Side-chain swaps in a minibinder against a Panagrolaimidae peptide-methionine (R)-S-oxide reductase

A loop tryptophan was the most distinctive residue of the site on this target, a peptide-methionine (R)-S-oxide reductase from Panagrolaimidae. The binder was a helical design of 78 residues. All structures and binding outcomes here were computed, and none was measured.

Target sequence, possibly one domain of the protein: MSEAKEIPYEKSALERLGKKDVKEVTDEEWKSVLTPHEYEITRKAGTELPNTGNYNLTFNPGKYTCKCCGTELFVSDAKFRTKCGWPAFGESVGKDLNIIRLPCFKKDYERTEIRCKICDAHLGHVFQEDNTPTGERYCVNSCAIDFKDETPSS

Starting binder: GMSKEEKALAELKKLLEEYKVKMKEAVSSSSDPEEAADEVSDEFNAILKAQGKIVDADDIPDLAQELYQAGNKALAEQ

Predicted starting complex, target first:
């Protein structure tokens, strides 16, 4: 049963376009393969309303990948329960191996935007959090990520 | 002056301050403070969801995060 080693998951937008290099993808191509909501969030830095997305209460073992390019961003072990209104992680894979942090100046609010390092997709924001071992909370728009469920099926 | 969107955001910011008081009171008076904080957050997040059609959606996370953090502070002061 060697085929059972890879758990199927949704193809990324990059894979659905049949491309391997994010630099070859135009904004129109992103728009054509993403839903309007996914496009608004990931390519135009929109935000989901609280409690409207998937994954808020998902804690199955697995990996969370970029909706656009498929790169690994978070693992389930870093996900924690919170009522902030979005999926929340205490750390990223490899301590931001695939995440870029950018200052975000929205009027007087101090925020740190997080984006996928590979394809520049907007993911959400990172905040200070006293209730995690890292002192941080990554709040991620649900539609900016896909979940690869690795729950054992035997 | 203010635009429709700016007025709506100002109203939500005013409501947020009222909810911070509600949060502190709920946490301090409840036999289950963590559940109380969750309920207050869920109530405000429902208001934000209903009103988010009027304001810039990018402003909504800040309001939700402020109340969530106020709840964490209230819980720590128990």
């Amino acid at each position: 049963m060697s085929e059972a080693k890879e758990i199927p998951y949704e193809k990324s937008a990059l894979e659905r376009l049949g491309k391997k290099d994010v630099k070859e993808v135009t904004d129109e191509e992103w728009k054509s393969v993403l839903t309007p909501h996914e496009y608004e969030i990931t390519r135009k830095a929109g935000t989901e309303l609280p409690n409207t997305g998937n994954y808020n209460l998902t804690f199955n073992p697995g990996k969370y990948t970029c909706k656009c390019c498929g790169t690994e961003l978070f693992v389930s072990d870093a996900k924690f329960r919170t009522k902030c209104g979005w999926p929340a992680f205490g750390e990223s894979v490899g301590k931001d191996l695939n995440i870029i942090r950018l200052p975000c100046f929205k009027k007087d609010y101090e925020r740190t935007e997080i984006r996928c390092k590979i394809c520049d997709a907007h993911l959400g924001h990172v905040f200070q959090e006293d209730n995690t071992p890292t002192g941080e909370r990554y709040c991620v728009n649900s539609c900016a990520i896909d979940f690869k469920d690795e729950t054992p099926s035997s | 002056g203010m635009s429709k969107e700016e007025k709506a955001l100002a109203e939500l910011k005013k409501l947020l301050e009222e909810y911070k008081v509600k949060m502190k009171e709920a946490v301090s008076s409840s036999s289950d403070p963590e559940e109380a904080a969750d309920e207050v957050s869920d109530e405000f997040n429902a208001i934000l969801k209903a009103q988010g059609k009027i304001v810039d959606a990018d402003d909504i996370p800040d309001l939700a995060q402020e109340l969530y953090q106020a709840g964490n502070k209230a819980l720590a002061e128990q």

At the start, binder helix 3 covered that tryptophan, W86, and reached target K106, R111, E129 and R137, while helix 2 met target P50, T52 and K83. Each mutant was compared with the parent sequence, meaning the best design up to that point. All swaps were in the binder.

Mutant 1. Q to F at position 69 was predicted to be tolerated, with about the same score. On helix 3, Q69 had only grazed target F127, Q128 and R137, and the ring merely brushed the last two. Binder N72 lost its hydrogen bond to target E129. The ring apparently found little to cover, and the swap was not kept.

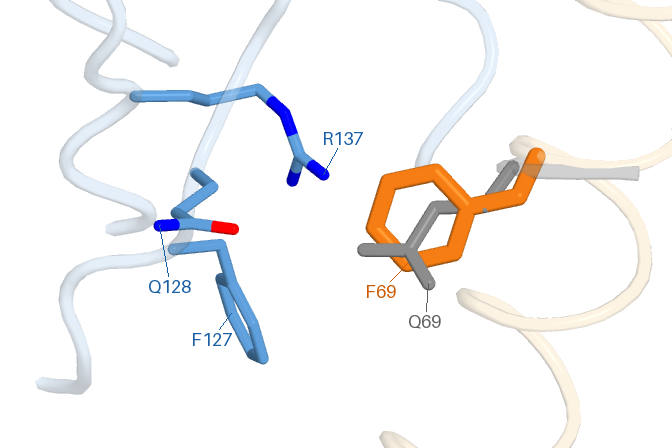
Q to F at position 69 near target F127, Q128 and R137, with the old side chain gray, the new one orange and target residues blue. Only one of the repeated predictions is pictured each time, with dashes for its possible hydrogen bonds; the description keeps to bonds found in a majority of the models.

Mutant 2. With N to I at position 72, predicted affinity was lower. N72, on helix 3, had hydrogen-bonded to target E129, and the mutant could not be placed with confidence. Isoleucine may suit a carboxylate neighbor poorly, though mutant 1 had lost the same bond without penalty.

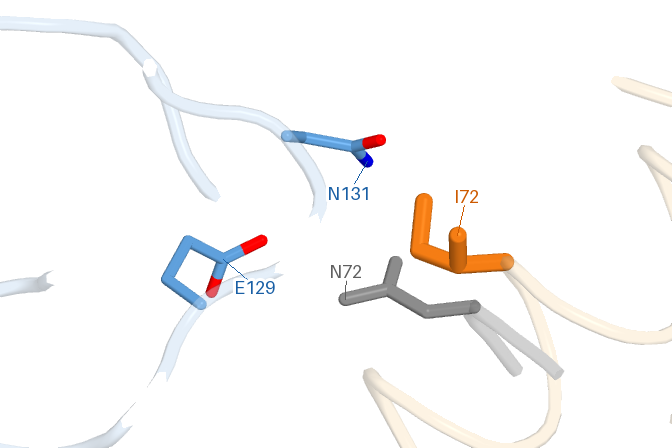
N to I at position 72, with target E129 and N131.

Mutant 3. K to D at position 49 was inferior by the score. This helix 2 lysine had rested against target T52, and the mutant's pose was uncertain. Aspartate is shorter and oppositely charged, and either difference could have mattered.

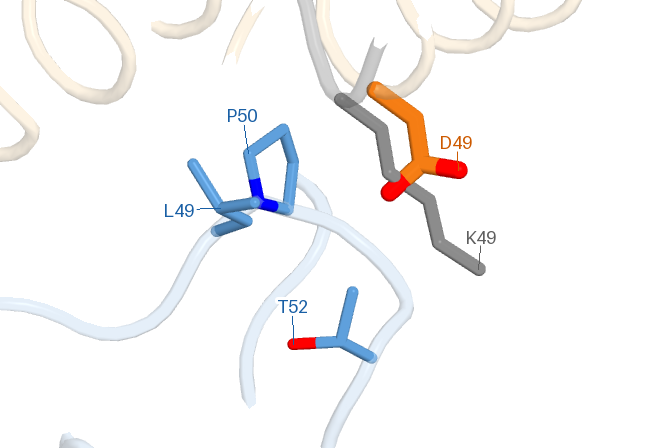
K to D at position 49, near target L49, P50 and T52.

Mutant 4. Computed binding went down with Q to L at position 65. From helix 3, Q65 had lain against target F127 and hydrogen-bonded to R137. No reliable complex emerged with leucine, which probably failed to replace the polar tip that paired with the arginine.

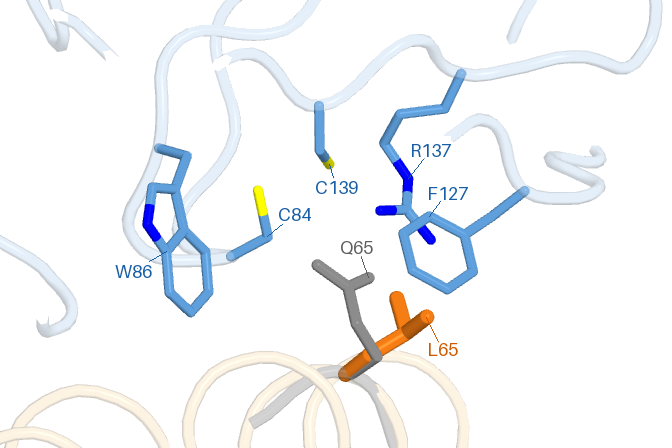
Q to L at position 65, laid onto the parent's pose, with target C84, W86, F127, R137 and C139.

Mutant 5. D to Q at position 42 was predicted to be damaging. D42, on helix 2, had formed a salt bridge with target K83, whereas the mutant had no dependable pose. A neutral amide cannot supply that charge pairing, which likely explained the loss.

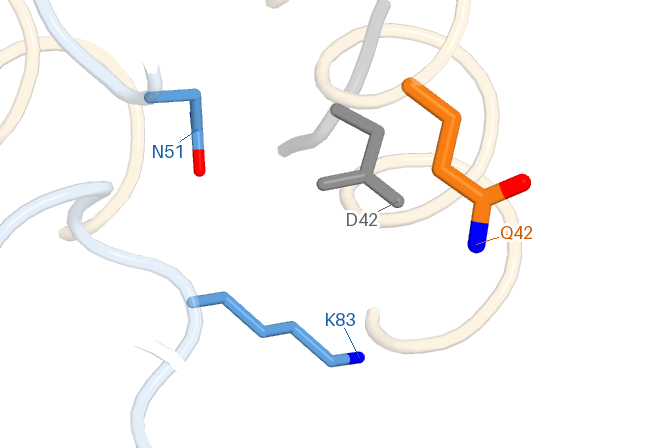
D to Q at position 42, with target N51 and K83.

Mutant 6. E to K at position 34 was superior by the score. Neither residue at this helix 2 position touched the target consistently, so contacts did not explain the gain. Reversing a charge on this acidic helix may have acted indirectly. K34 entered the parent sequence.

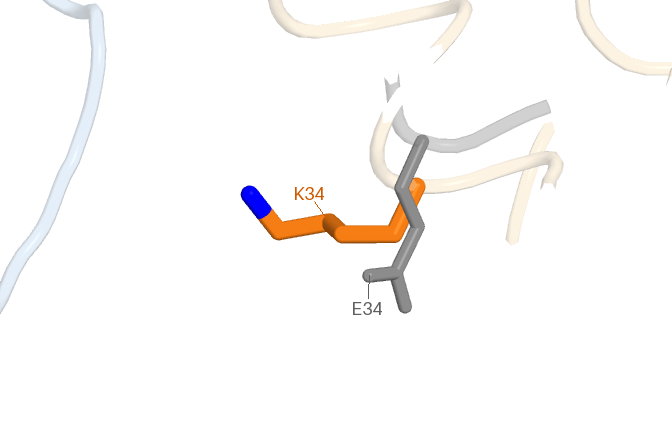
E to K at position 34, with no target residue close enough to draw.

Mutant 7. Predicted affinity was lower after D to Y at position 38. D38, on helix 2, had sat against target K83, and the tyrosine mutant lacked a trustworthy pose. A small acid may complement that lysine better than a bulky, neutral ring.

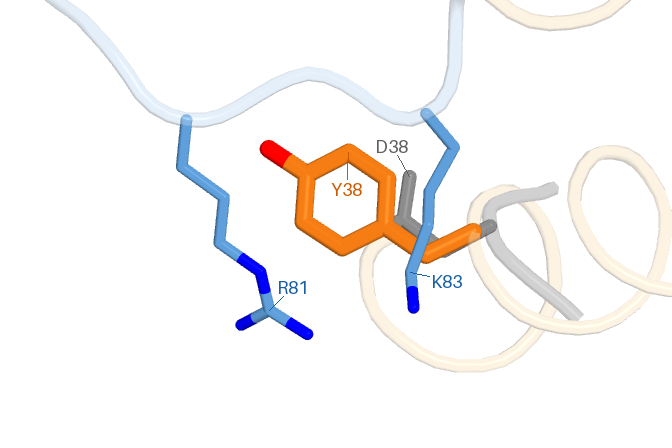
D to Y at position 38, beside target R81 and K83.

Mutant 8. K to M at position 49 sent computed binding sharply down. The lysine's contact with target T52 gave way to an uncertain complex. Methionine keeps much of the length, so this and mutant 3 together suggested that the positive charge mattered, although no salt bridge was seen.

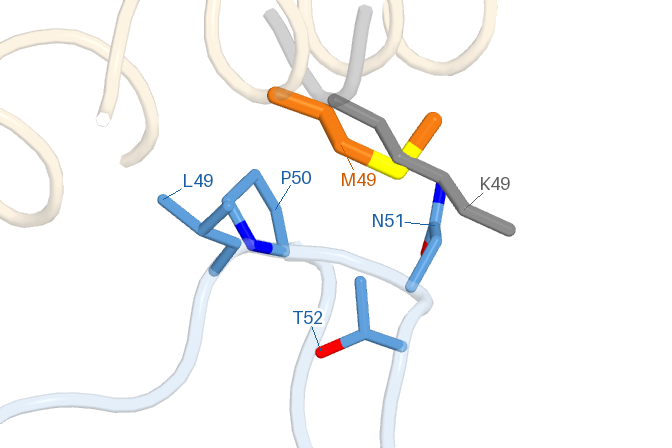
K to M at position 49, with target L49, P50, N51 and T52.

Mutant 9. D to E at position 38 was predicted to be highly damaging. Where aspartate had touched target K83, glutamate yielded no reliable arrangement. The charge was unchanged and the side chain just one carbon longer, so negative charge alone seemed insufficient.

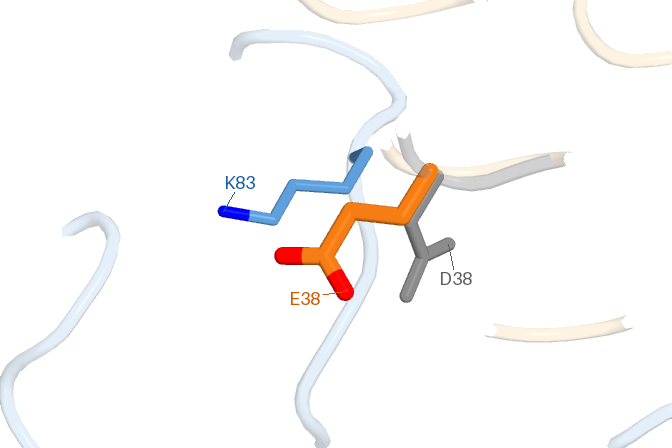
D to E at position 38, laid onto the parent's pose, with target K83.

Mutant 10. D to H at position 38 was far inferior by the score. The mutant could not be positioned confidently, leaving no clear counterpart to the aspartate's contact with target K83. Histidine lacks both the charge and the compact shape that this spot appeared to prefer.

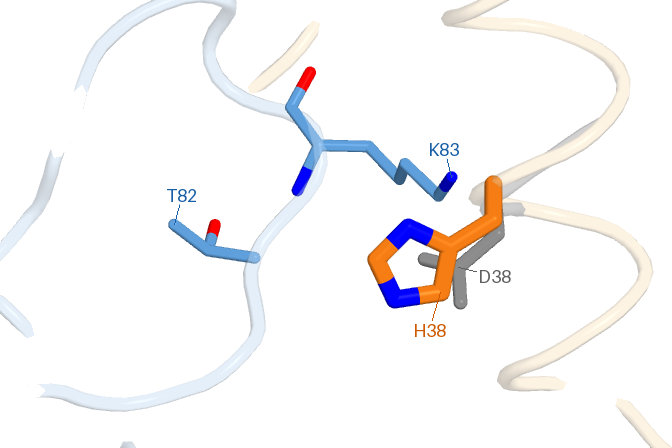
D to H at position 38, laid onto the parent's pose, with target T82 and K83.

Mutant 11. With S to L at position 41, predicted affinity was higher. The helix 2 serine had scarcely reached target K83, but leucine packed against it. A lysine has a hydrocarbon stem beneath its charge, which leucine plausibly covered while binder D42 paired with the tip. L41 was carried forward alongside K34.

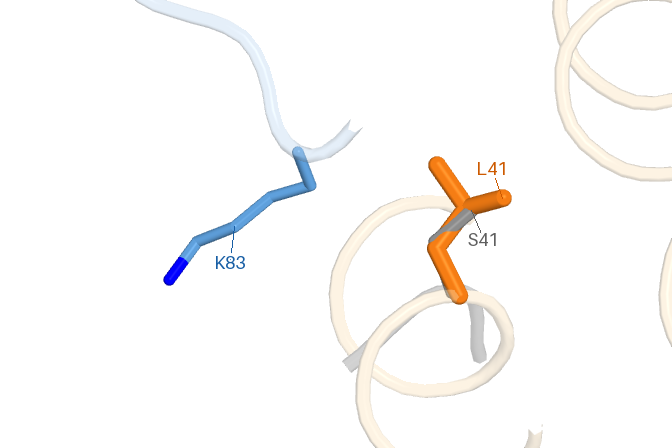
S to L at position 41, next to target K83.

Mutant 12. Computed binding went down steeply with D to M at position 58. In the parent sequence, this helix 3 aspartate had formed salt bridges with target K106 and R111, plus a backbone hydrogen bond to K106. The mutant's placement was unreliable, probably because methionine offered this basic patch no countercharge.

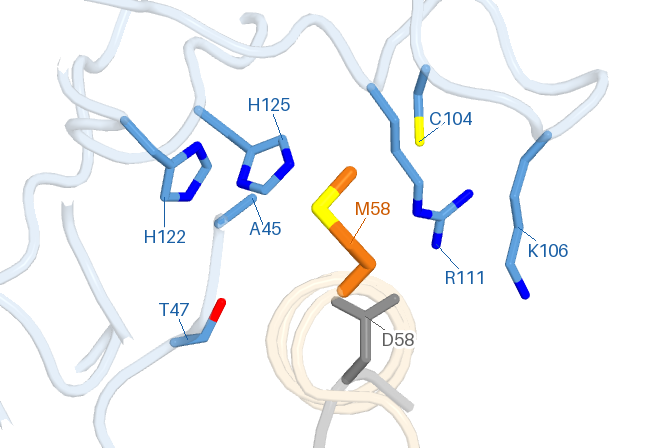
D to M at position 58, with target A45, T47, C104, K106, R111, H122 and H125.

Mutant 13. L to N at position 41 gave much lower predicted affinity. Leucine had packed against target K83, and no credible pose was found with asparagine. The earlier serine had allowed a pose with little contact, so lost packing was probably only part of the cause; asparagine also tends to weaken helices.

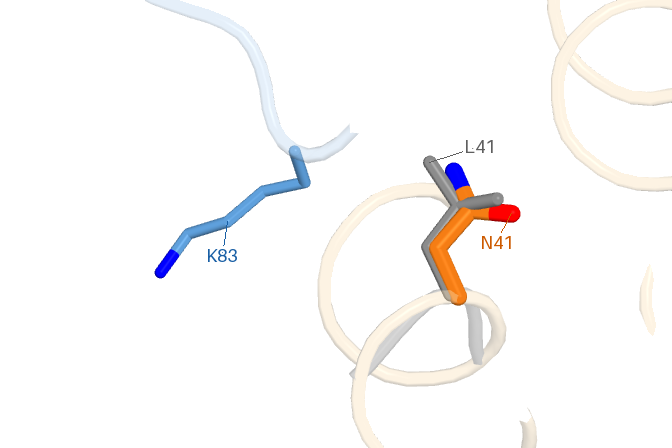
L to N at position 41, laid onto the parent's pose, with target K83.

Mutant 14. E to R at position 66 was predicted to be severely damaging. E66, on helix 3, had lain against target Y109 and hydrogen-bonded to it, while the mutant complex was uncertain. Arginine cannot accept a bond from a tyrosine hydroxyl as glutamate can, and its charge may have been unwelcome near the basic patch.

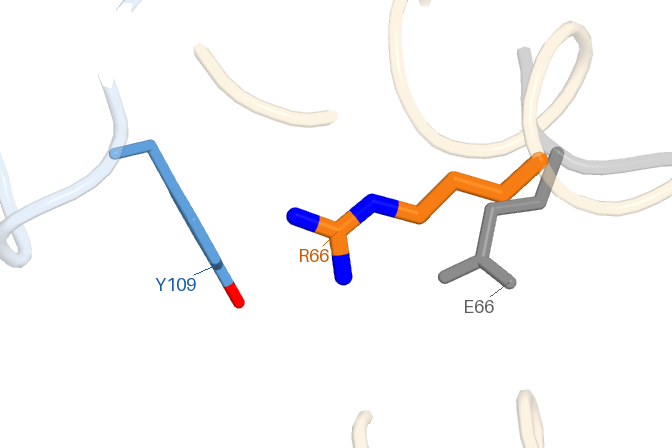
E to R at position 66, beside target Y109.

Mutant 15. P to F at position 61 was predicted to be strongly advantageous. The helix 3 proline had touched target T47 and W86. Phenylalanine kept both and also reached R111, H125, F127 and C139, apparently filling a pocket lined partly with aromatic rings. Nearby, binder D56 gained a salt bridge to target K107, and binder D58 and D59 settled against that lysine, while D59 lost its bridge to K106. F61 joined the parent sequence.

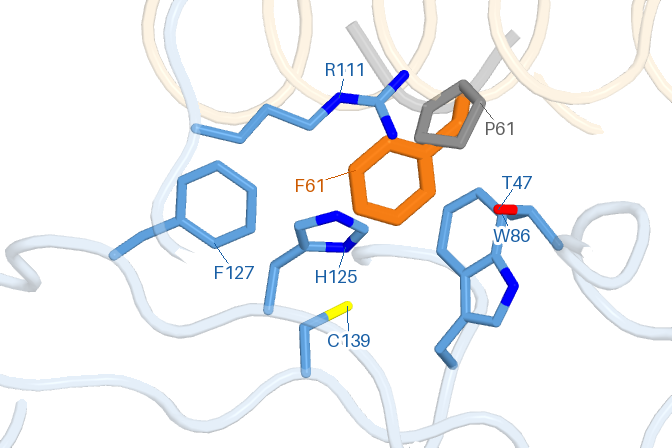
P to F at position 61, among target T47, W86, R111, H125, F127 and C139.

Mutant 16. After D to T at position 38, computed binding went far down. Threonine touched target K83 just as aspartate had, so the contacts did not account for the drop. Taken with the other swaps here, it suggested that aspartate's charge and short reach were needed together.

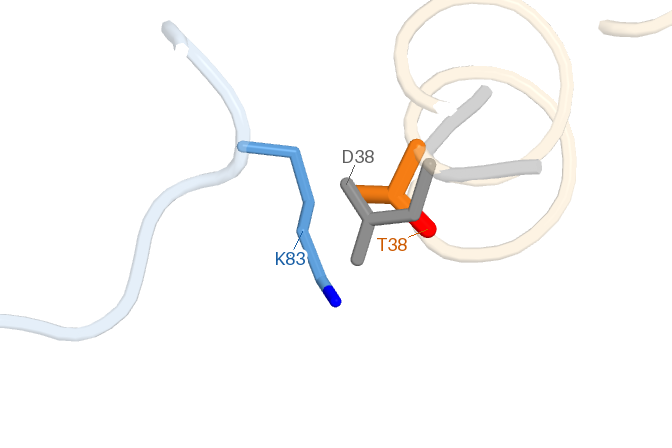
D to T at position 38, with target K83.

Mutant 17. Q to E at position 65 left predicted affinity about level. Glutamate still lay against target F127, and the hydrogen bond to R137 became a salt bridge. Considering leucine's result, a polar partner for the arginine seemed to matter more than its charge. The parent sequence kept Q65.

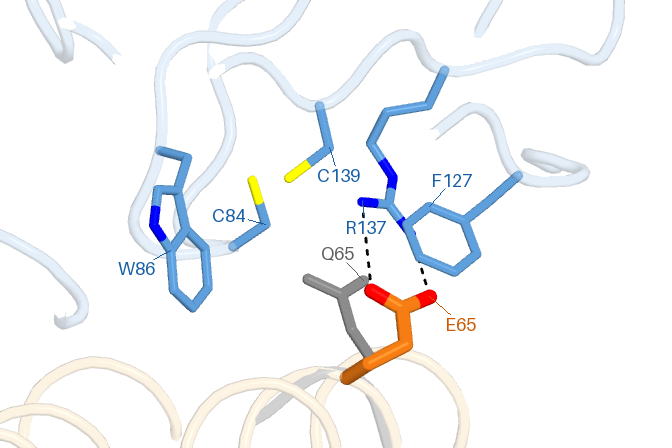
Q to E at position 65, with target C84, W86, F127, R137 and C139.

Mutant 18. F to I at position 61 was inferior by the score. Isoleucine retained target T47 and R111 but lost W86, H125, F127 and C139. Binder D58 also lost its hydrogen bond to target T47, while binder Q69 gained one to the backbone of target Q128. The smaller, branched side chain apparently left the pocket underfilled, and F61 stayed.

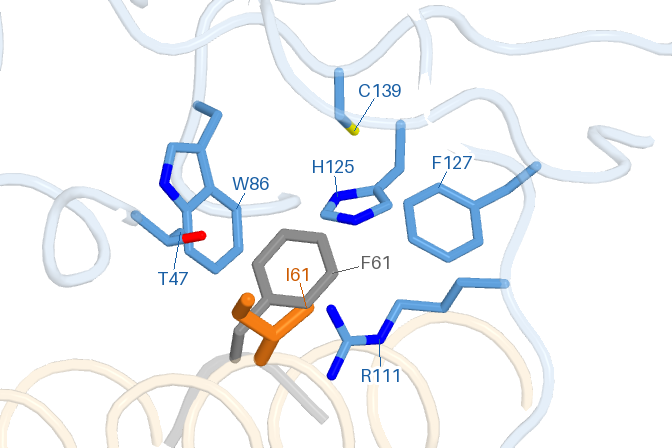
F to I at position 61, among target T47, W86, R111, H125, F127 and C139.

Mutant 15 was the best design overall, carrying K34, L41 and F61. It was far superior to the start by the score, and its interface was predicted with confidence.

Final binder: GMSKEEKALAELKKLLEEYKVKMKEAVSSSSDPKEAADEVLDEFNAILKAQGKIVDADDIFDLAQELYQAGNKALAEQ

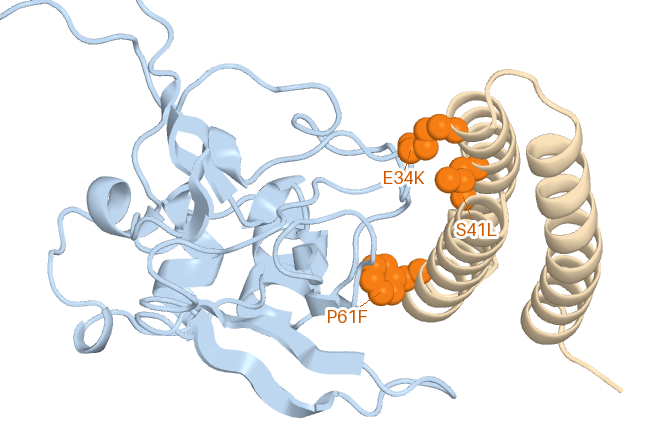
The whole final complex, with the target pale blue, the binder pale orange and side chains that differ from the start as orange spheres.

For this target, the predictions favored an aromatic ring at binder position 61, reaching target W86, H125 and F127, with an acid at 58 facing target K106 and R111. Around target K83, they favored aspartate at binder 38, leucine at 41 and a negative charge at 42. Polar partners were preferred elsewhere: Q or E at 65 for target R137, E at 66 for target Y109, and N at 72 for target E129. Lysine was favored at binder 49 and 34, for less clear reasons. Binder N45, I60, D62 and Y68 also made interface contacts but were never varied.

The predictions argued against hydrophobic replacements at 58, 65 and 72, charge reversal at 49 or 66, methionine at 49, asparagine at 41, a smaller side chain than phenylalanine at 61, and every substitute tried for D38. Added nonpolar bulk was favored where it made new packing contacts while leaving the key polar pairings in place.